The target is a MOSC domain-containing protein.

Target sequence: MSMNTGSIVGLFATTVGGVPKPRVESIEVTTLGIRNEIIRDKKHHGGEQKAVCLLADSIIEELQSSGHPIAGGSTGENILLNVSPHLLEQGVQLEFSTVVLEITMPAPPCKTISESFIDGEFNLLSHKKYPGQTRWYARVLTEGTIHQNETVSINSIA

Starting binder sequence: PPNMTPAEIRAAMEEALREYLRGYELYQAVAGDPEFQRRASLGEQRRVLALIQAYMRAYVEEYKRLRAML

In silico complex, binder last:
Amino acid sequence: MSMNTGSIVGLFATTVGGVPKPRVESIEVTTLGIRNEIIRDKKHHGGEQKAVCLLADSIIEELQSSGHPIAGGSTGENILLNVSPHLLEQGVQLEFSTVVLEITMPAPPCKTISESFIDGEFNLLSHKKYPGQTRWYARVLTEGTIHQNETVSINSIA
Amino acid sequence: PPNMTPAEIRAAMEEALREYLRGYELYQAVAGDPEFQRRASLGEQRRVLALIQAYMRAYVEEYKRLRAML
């Protein structure tokens, strides 16, 4: 069913830390995160439950149309997806060519991404305040490399 | 600012946003360049990227200045 498939708009990873994350052609996905990626705050980010960060591209498009200086990679996401945002929720699995991810939780916004918003309004990506308008953390069920322009199959739990 | 119509202000705001996005494209081209990543130290990479971000910030501030005129 084509409604449960999507494509990759962009892949992003940083070797210097911080945001915006640069666009890359591929990411090597391990159970602990993206290989060679620098995570500045390992106490509160990274680890098996937060190995990869996902965002639906339509959220960037909507916020850009409202005048926000947001673009792919500016909010620290690793995978920007062309999928319906409602398909992303806790427990959903994403199957790429080799890699399989499972969404674990919303990724709470903080001041580090404030420059993506015209007046520093980073809580526009808060799942608590704007349900579904959020980034998602995922754990890795199957390791591998994701390449730009792969398709993704979305397997919902319900 | 006393001679701009609201339409002219909105057009200038759109231009400021376009200039911001040009800066973002430059940021991505530089930050993602494998030669830059390989040859520049961590500190040099951060400094160069910060200059591009300063350019981008200037256009965000211009957008805000124009918006305040509406």

Every structure and outcome here is a computed prediction, and none has been confirmed by experiment.

Arg67, in the binder's third helix, forms a salt bridge with the target's Asp119. Would the Arg67Gln variant be a stronger or a weaker candidate for binding? Far weaker, the prediction says, so the starting design remains the running best. Glutamine only grazes the target's Ser66. Shorter and uncharged, it probably has no way to replace the pairing with Asp119.

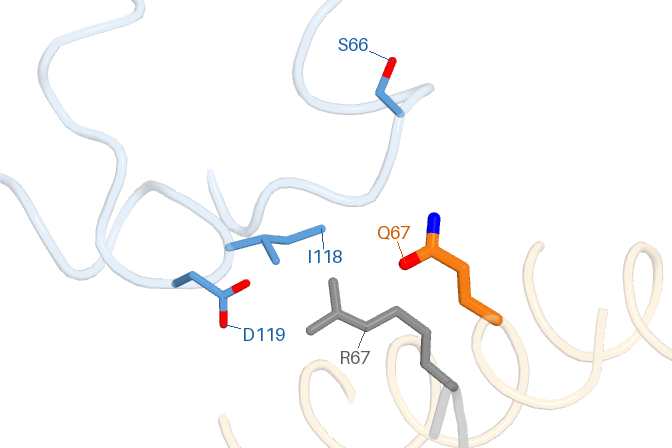
Arg67Gln is shown with the old side chain in gray, the new one in orange, and the target's Ser66, Ile118 and Asp119 in blue. Dashes in these pictures mark polar contacts in a single prediction; only those that persist from model to model count as bonds in the text.

Tyr27, in the binder's first helix, rests against the target's Pro20 and hydrogen-bonds to its backbone. If we make Tyr27Asp, do we lose predicted affinity? Yes, a great deal. The variant cannot be placed reliably on the target. Aromatic rings stack well against proline, and a short, charged aspartate likely supplies neither that surface nor the reach to the backbone.

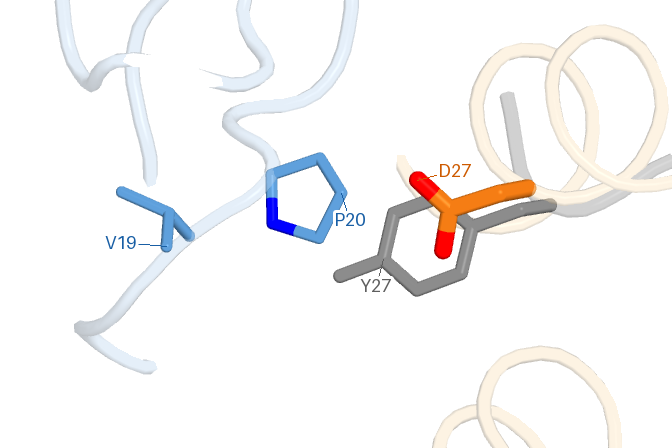
Tyr27Asp, laid onto the earlier design's pose, is shown near the target's Val19 and Pro20.

Lys64, in the binder's third helix, lies along the target's Ile118 and donates a hydrogen bond to its backbone. Does Lys64Ala weaken or strengthen the modelled grip? It weakens it sharply. Alanine makes no lasting contact, which suggests that this position needs a long side chain to cover Ile118.

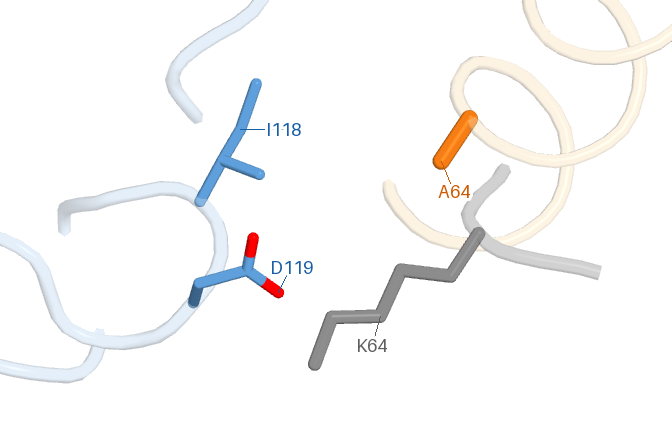
Lys64Ala is shown beside the target's Ile118 and Asp119.

Return to the binder's Arg67 and its salt bridge with the target's Asp119. Does Arg67Lys improve predicted binding? No, it makes binding worse, though by less than glutamine does. Lysine merely brushes the target's Ile118, and the bridge is gone. Positive charge alone appears insufficient: arginine's longer reach and broad guanidinium group may be what engages the aspartate.

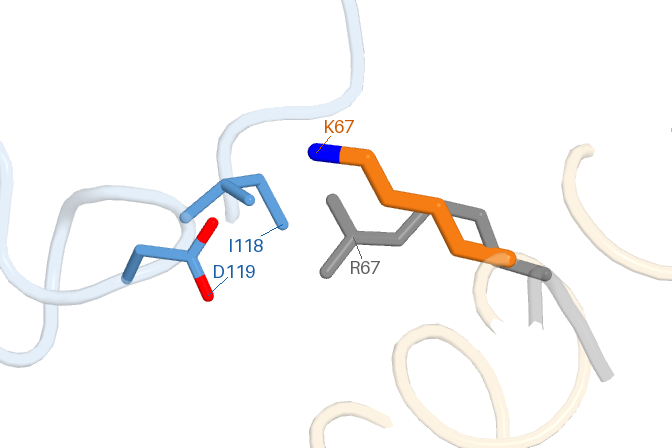
Arg67Lys is shown with the target's Ile118 and Asp119.

Tyr24, in the binder's first helix, sits against the target's Pro20, Ala71 and Ser74 and hydrogen-bonds to the backbone of Gly72 and Ser74. Would Tyr24Gln make a stronger or a weaker candidate? Much weaker, by prediction, and no dependable binding arrangement emerges. Glutamine can form hydrogen bonds, but it presumably cannot fill the space between these target loops as a ring does.

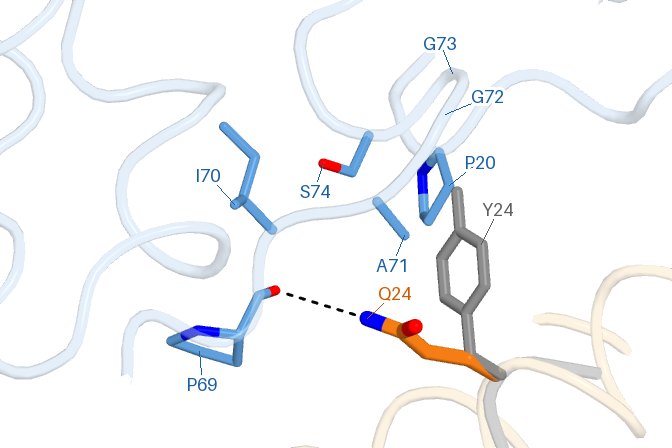
Tyr24Gln is shown with the target's Pro20 and the stretch from Pro69 to Ser74.

Ala31, also in the binder's first helix, touches the target's Pro22. If we make Ala31Tyr, is affinity expected to fall? Yes, steeply. The position of the binder becomes uncertain. Where a methyl group already reaches the target, there is probably too little room for a tyrosine.

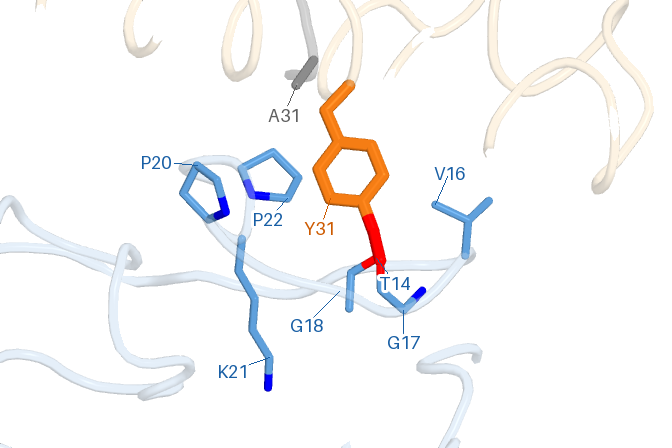
Ala31Tyr is shown beside the target loop that includes Val16, Pro20, Lys21 and Pro22.

Leu17, earlier in that same helix, has no consistent contact with the target. Does Leu17Lys loosen or tighten the predicted grip? It tightens it, and this variant becomes the running best. Lysine lightly touches the target's Gln64 and Ser65, and the binder's Tyr63 now meets the target's Gly67, although Tyr24 lets go of the target's Ser74 and Lys64 loses its backbone hydrogen bond. A side chain that extends farther may help at this edge, but such light contacts do not fully explain the gain.

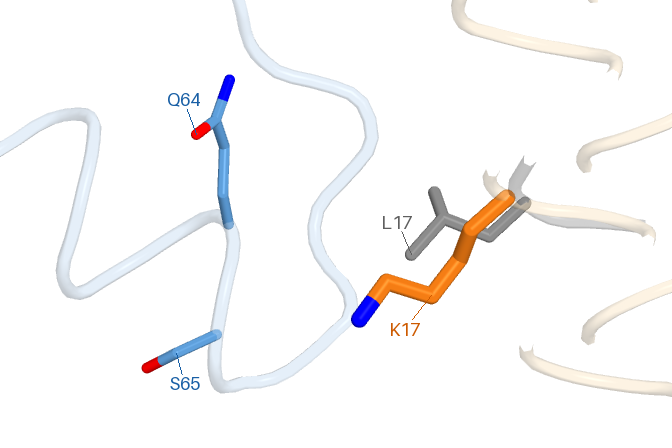
Leu17Lys is shown next to the target's Gln64 and Ser65.

The binder's Tyr20 and Tyr27 each lie against a target proline, Pro69 and Pro20 respectively, and hydrogen-bond to its backbone. Does Tyr20Phe/Tyr27Lys improve computed binding? No, it makes binding far worse, leaving no trustworthy placement. One substitution removes a hydroxyl and the other a whole ring. Losing Tyr27 could be enough, given the aspartate result, but this step cannot separate the two.

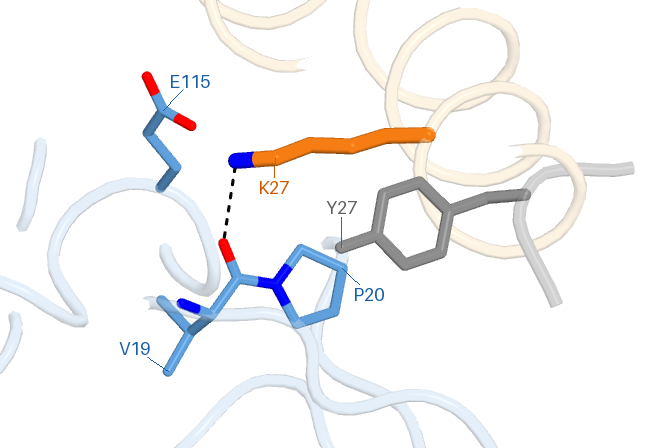
Tyr27Lys is shown with the target's Val19, Pro20 and Glu115.

In the binder's third helix, Leu42 contacts the target's Val16, while Ile52 makes no regular contact. Is Leu42Pro/Ile52Phe a stronger or a weaker candidate? Stronger, the prediction suggests, and both substitutions join the running best. Proline keeps the Val16 contact, and phenylalanine has no firm partner at this stage. Elsewhere, the binder's Lys17 engages the target's Ser65 backbone and Gly67, and its Glu25 forms a salt bridge with the target's Arg23. Proline is often comfortable at the start of a helix and the pair may subtly reseat the binder, but neither can be credited alone.

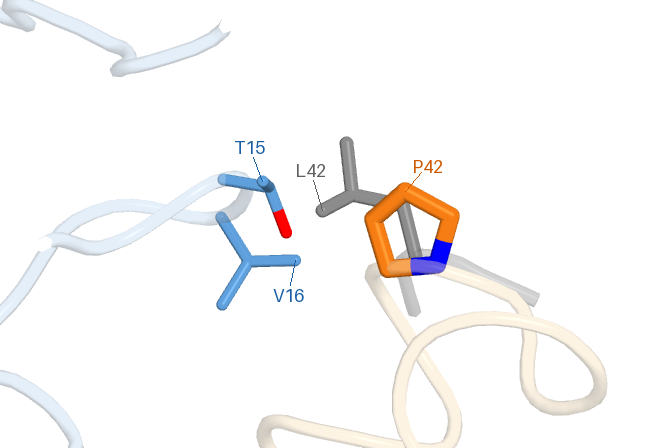
Leu42Pro is shown beside the target's Thr15 and Val16.

In the running best, the binder's Lys64 still leans on the target's Ile118. If we make Lys64Arg, do we lose predicted affinity? No, it stays about level, and we keep lysine. Arginine preserves the Ile118 contact and adds a salt bridge with the target's Asp119. A long, flexible side chain seems to be the main requirement, and the extra bridge brings no evident benefit.

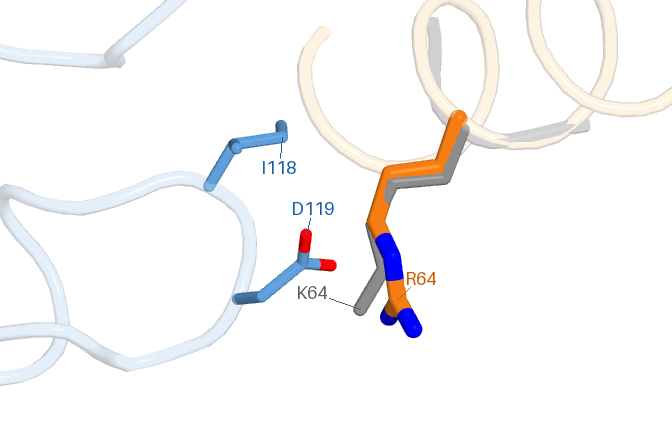
Lys64Arg is shown with the target's Ile118 and Asp119.

The binder's Ala31 touches the target's Pro22, and its Gln45, in the third helix, skims the target's Val16. Does Ala31Arg/Gln45Arg weaken or strengthen the expected grip? It weakens it greatly, and the complex takes no well-defined form. Crowding at position 31 would fit the tyrosine result, and positive charge may be unwelcome near the target's Lys21 and Arg23, but either substitution could be responsible.

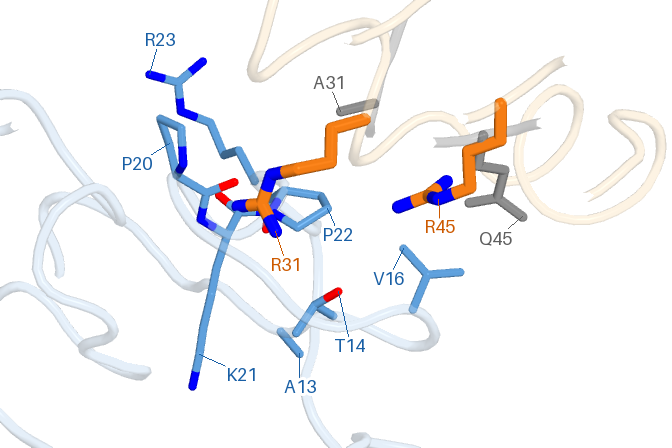
Ala31Arg/Gln45Arg, laid onto the earlier design's pose, is shown near the target's Val16, Lys21, Pro22 and Arg23.

Met56, midway along the binder's third helix, has no persistent partner on the target. Does Met56Gln improve predicted binding? Yes, and it is carried into the running best. Glutamine lies against the target's Pro69 and hydrogen-bonds to the backbone of Glu115. Further hydrogen bonds appear from the binder's Tyr20, Gln37 and Gln45 to the target's Ile70, Arg23 and Thr15, respectively, while some contacts fade, including that of Ala31. The amide likely helps by satisfying a backbone group that methionine cannot, with a side chain of similar size.

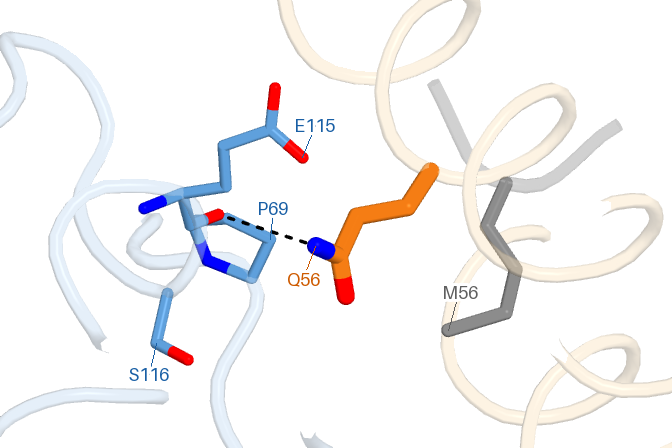
Met56Gln is shown with the target's Pro69, Glu115 and Ser116.

Glu25, in the binder's first helix, now pairs with the target's Arg23. Would Glu25Tyr be a stronger or a weaker candidate? Far weaker, according to the prediction. Tyrosine finds no stable contact, and the binder's Tyr20 and Gln37 lose their hydrogen bonds to the backbone of the target's Pro69, Ile70 and Arg23. The missing salt bridge need not be the cause, since the bulky ring may be disturbing how the rest of the binder sits.

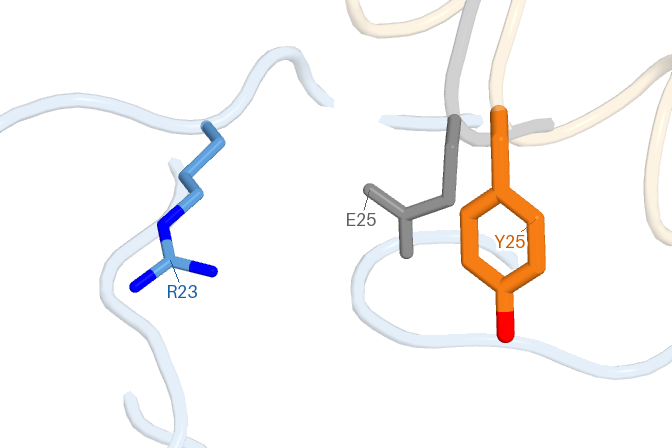
Glu25Tyr is shown beside the target's Arg23.

The binder's Tyr27 holds the target's Pro20, and Gln53, in its third helix, hydrogen-bonds to the backbone of the target's Val19. If we make Tyr27Gln/Gln53Asn, does computed affinity drop? Yes, markedly. The binder shifts, Gln27 only glances off Pro20, and Asn53 has just faint contact with the target's Val19, Pro20 and Glu115. The binder's Lys17 and Glu25 lose contacts too. The absent ring is again a likely cause, though the shorter reach of asparagine may contribute.

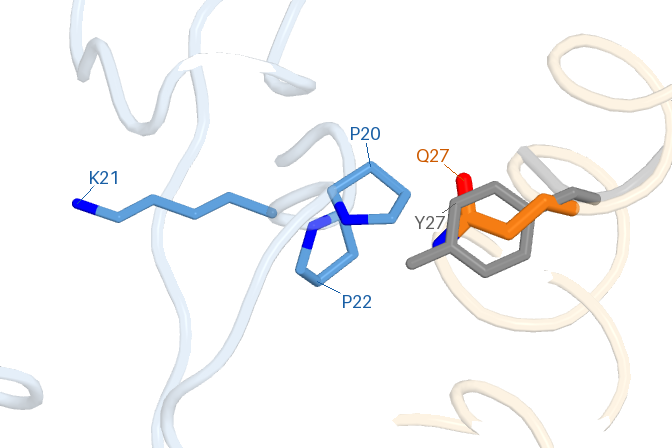
Tyr27Gln is shown with the target's Pro20, Lys21 and Pro22.

Consider again the salt bridge from the binder's Glu25 to the target's Arg23. Does Glu25Gln weaken or strengthen the modelled grip? Neither: it is essentially unchanged, and glutamate stays. Glutamine does not hold on to the target, while the binder's Lys64 regains its hydrogen bond to the target's Ile118 backbone. The bridge therefore looks dispensable, and tyrosine's cost more likely comes from its size or shape.

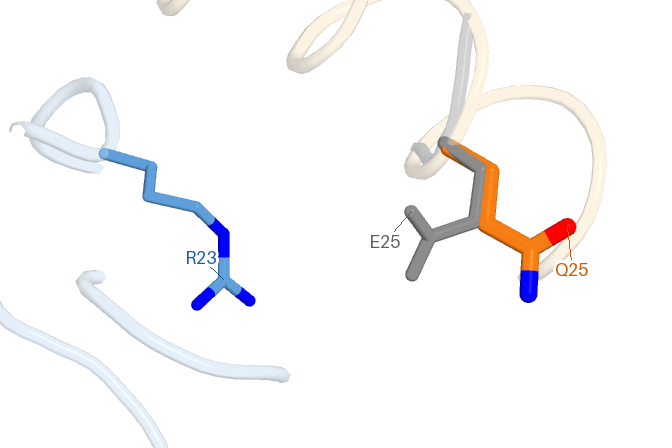
Glu25Gln is shown next to the target's Arg23.

The binder's Lys64 lies against the target's Ile118. Does Lys64Tyr improve predicted binding? No, it makes binding much worse, and no convincing docked structure results. With arginine tolerated and alanine costly, the position appears to need a long, pliable side chain, perhaps a positive one given the target's nearby Asp119, and a rigid ring may not fit.

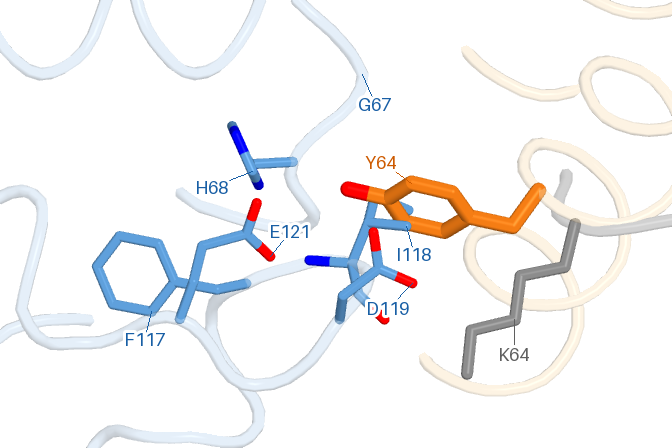
Lys64Tyr, laid onto the earlier design's pose, is shown near the target's His68, Phe117, Ile118 and Asp119.

The binder's Lys17 hydrogen-bonds to the backbone of the target's Ser65 and touches Gly67. Would Lys17Phe be a stronger or a weaker candidate? Neither, as the two are predicted to be about equivalent, so lysine remains. Phenylalanine settles against the target's Gln64 and Gly67. Since such different side chains serve alike, reaching this surface probably matters more than charge.

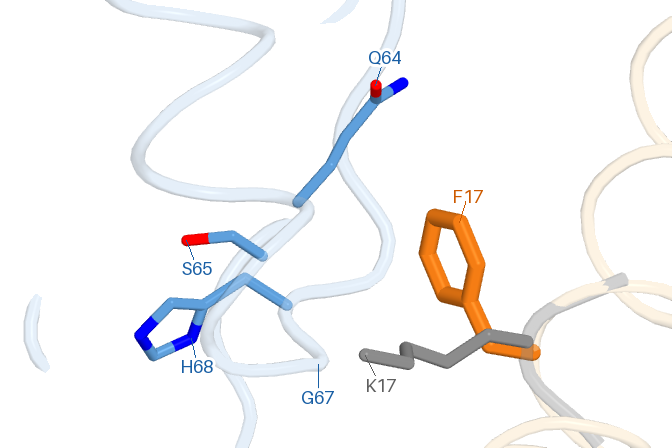
Lys17Phe is shown with the target's Gln64, Ser65, Gly67 and His68.

Gln37, in the binder's second helix, hydrogen-bonds to the backbone of the target's Arg23. If we make Gln37Ile, do we lose predicted affinity? No, it is roughly maintained, and the running best keeps glutamine. Isoleucine just brushes the target's Val24, and the binder's Ala31 returns to the target's Pro22 as its Tyr59 leaves the target's Ile118. The hydrogen bond at position 37 seems to contribute little, or the small rearrangements make up for it.

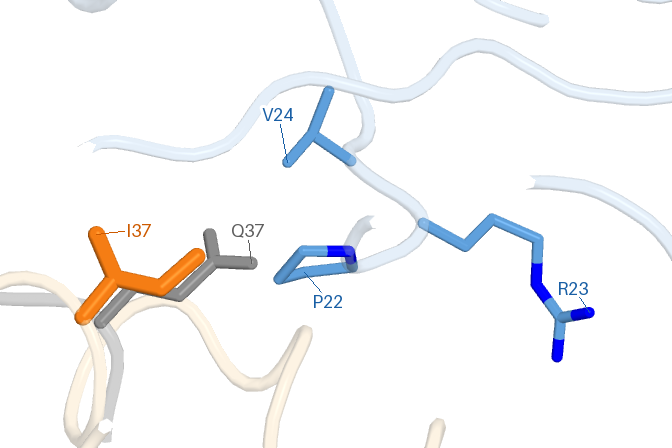
Gln37Ile is shown beside the target's Pro22, Arg23 and Val24.

The best design overall carries Leu17Lys/Leu42Pro/Ile52Phe/Met56Gln. It is predicted to bind far better than the starting design, with a confidently modelled interface in which the binder's Phe52 now rests against the target's Pro20.

Final binder sequence: PPNMTPAEIRAAMEEAKREYLRGYELYQAVAGDPEFQRRASPGEQRRVLALFQAYQRAYVEEYKRLRAML

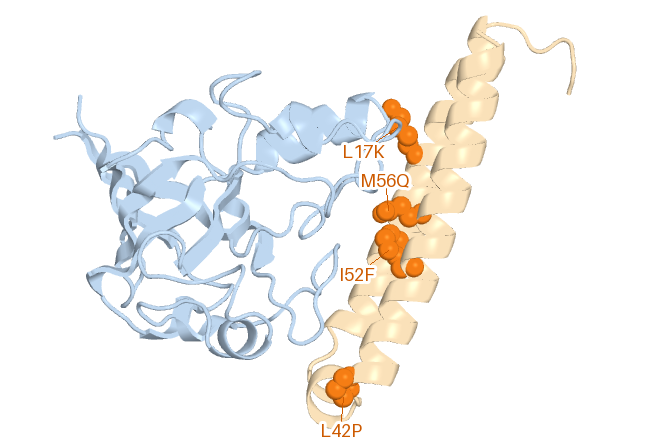
The whole final complex is shown with the target in pale blue, the binder in pale orange, and the side chains that differ from the start as orange spheres.

What, then, does this target want from a binder? It offers mostly loops, and the predictions favor side chains that cover their prolines while hydrogen-bonding to their exposed backbone. The binder's Tyr24 and Tyr27 do this around the target's Pro20 and Gly72, and Gln56 does it at the target's Pro69 and Glu115. The binder's Tyr20 and Gln53 make similar backbone bonds, though neither is tested alone. At the target's Ile118 and Asp119, the predictions favor a long, flexible lysine or arginine at binder position 64 and arginine specifically at 67.

There is more freedom at the binder's edges, where lysine or phenylalanine serves at 17, glutamate or glutamine at 25, and glutamine or isoleucine at 37. Pro42 and Phe52 are supported only as a pair. The predictions favor keeping position 31 small, and they weigh against trading the rings at 24 and 27 for smaller polar groups, placing tyrosine at 25 or 64, or shortening the side chains at 64 and 67.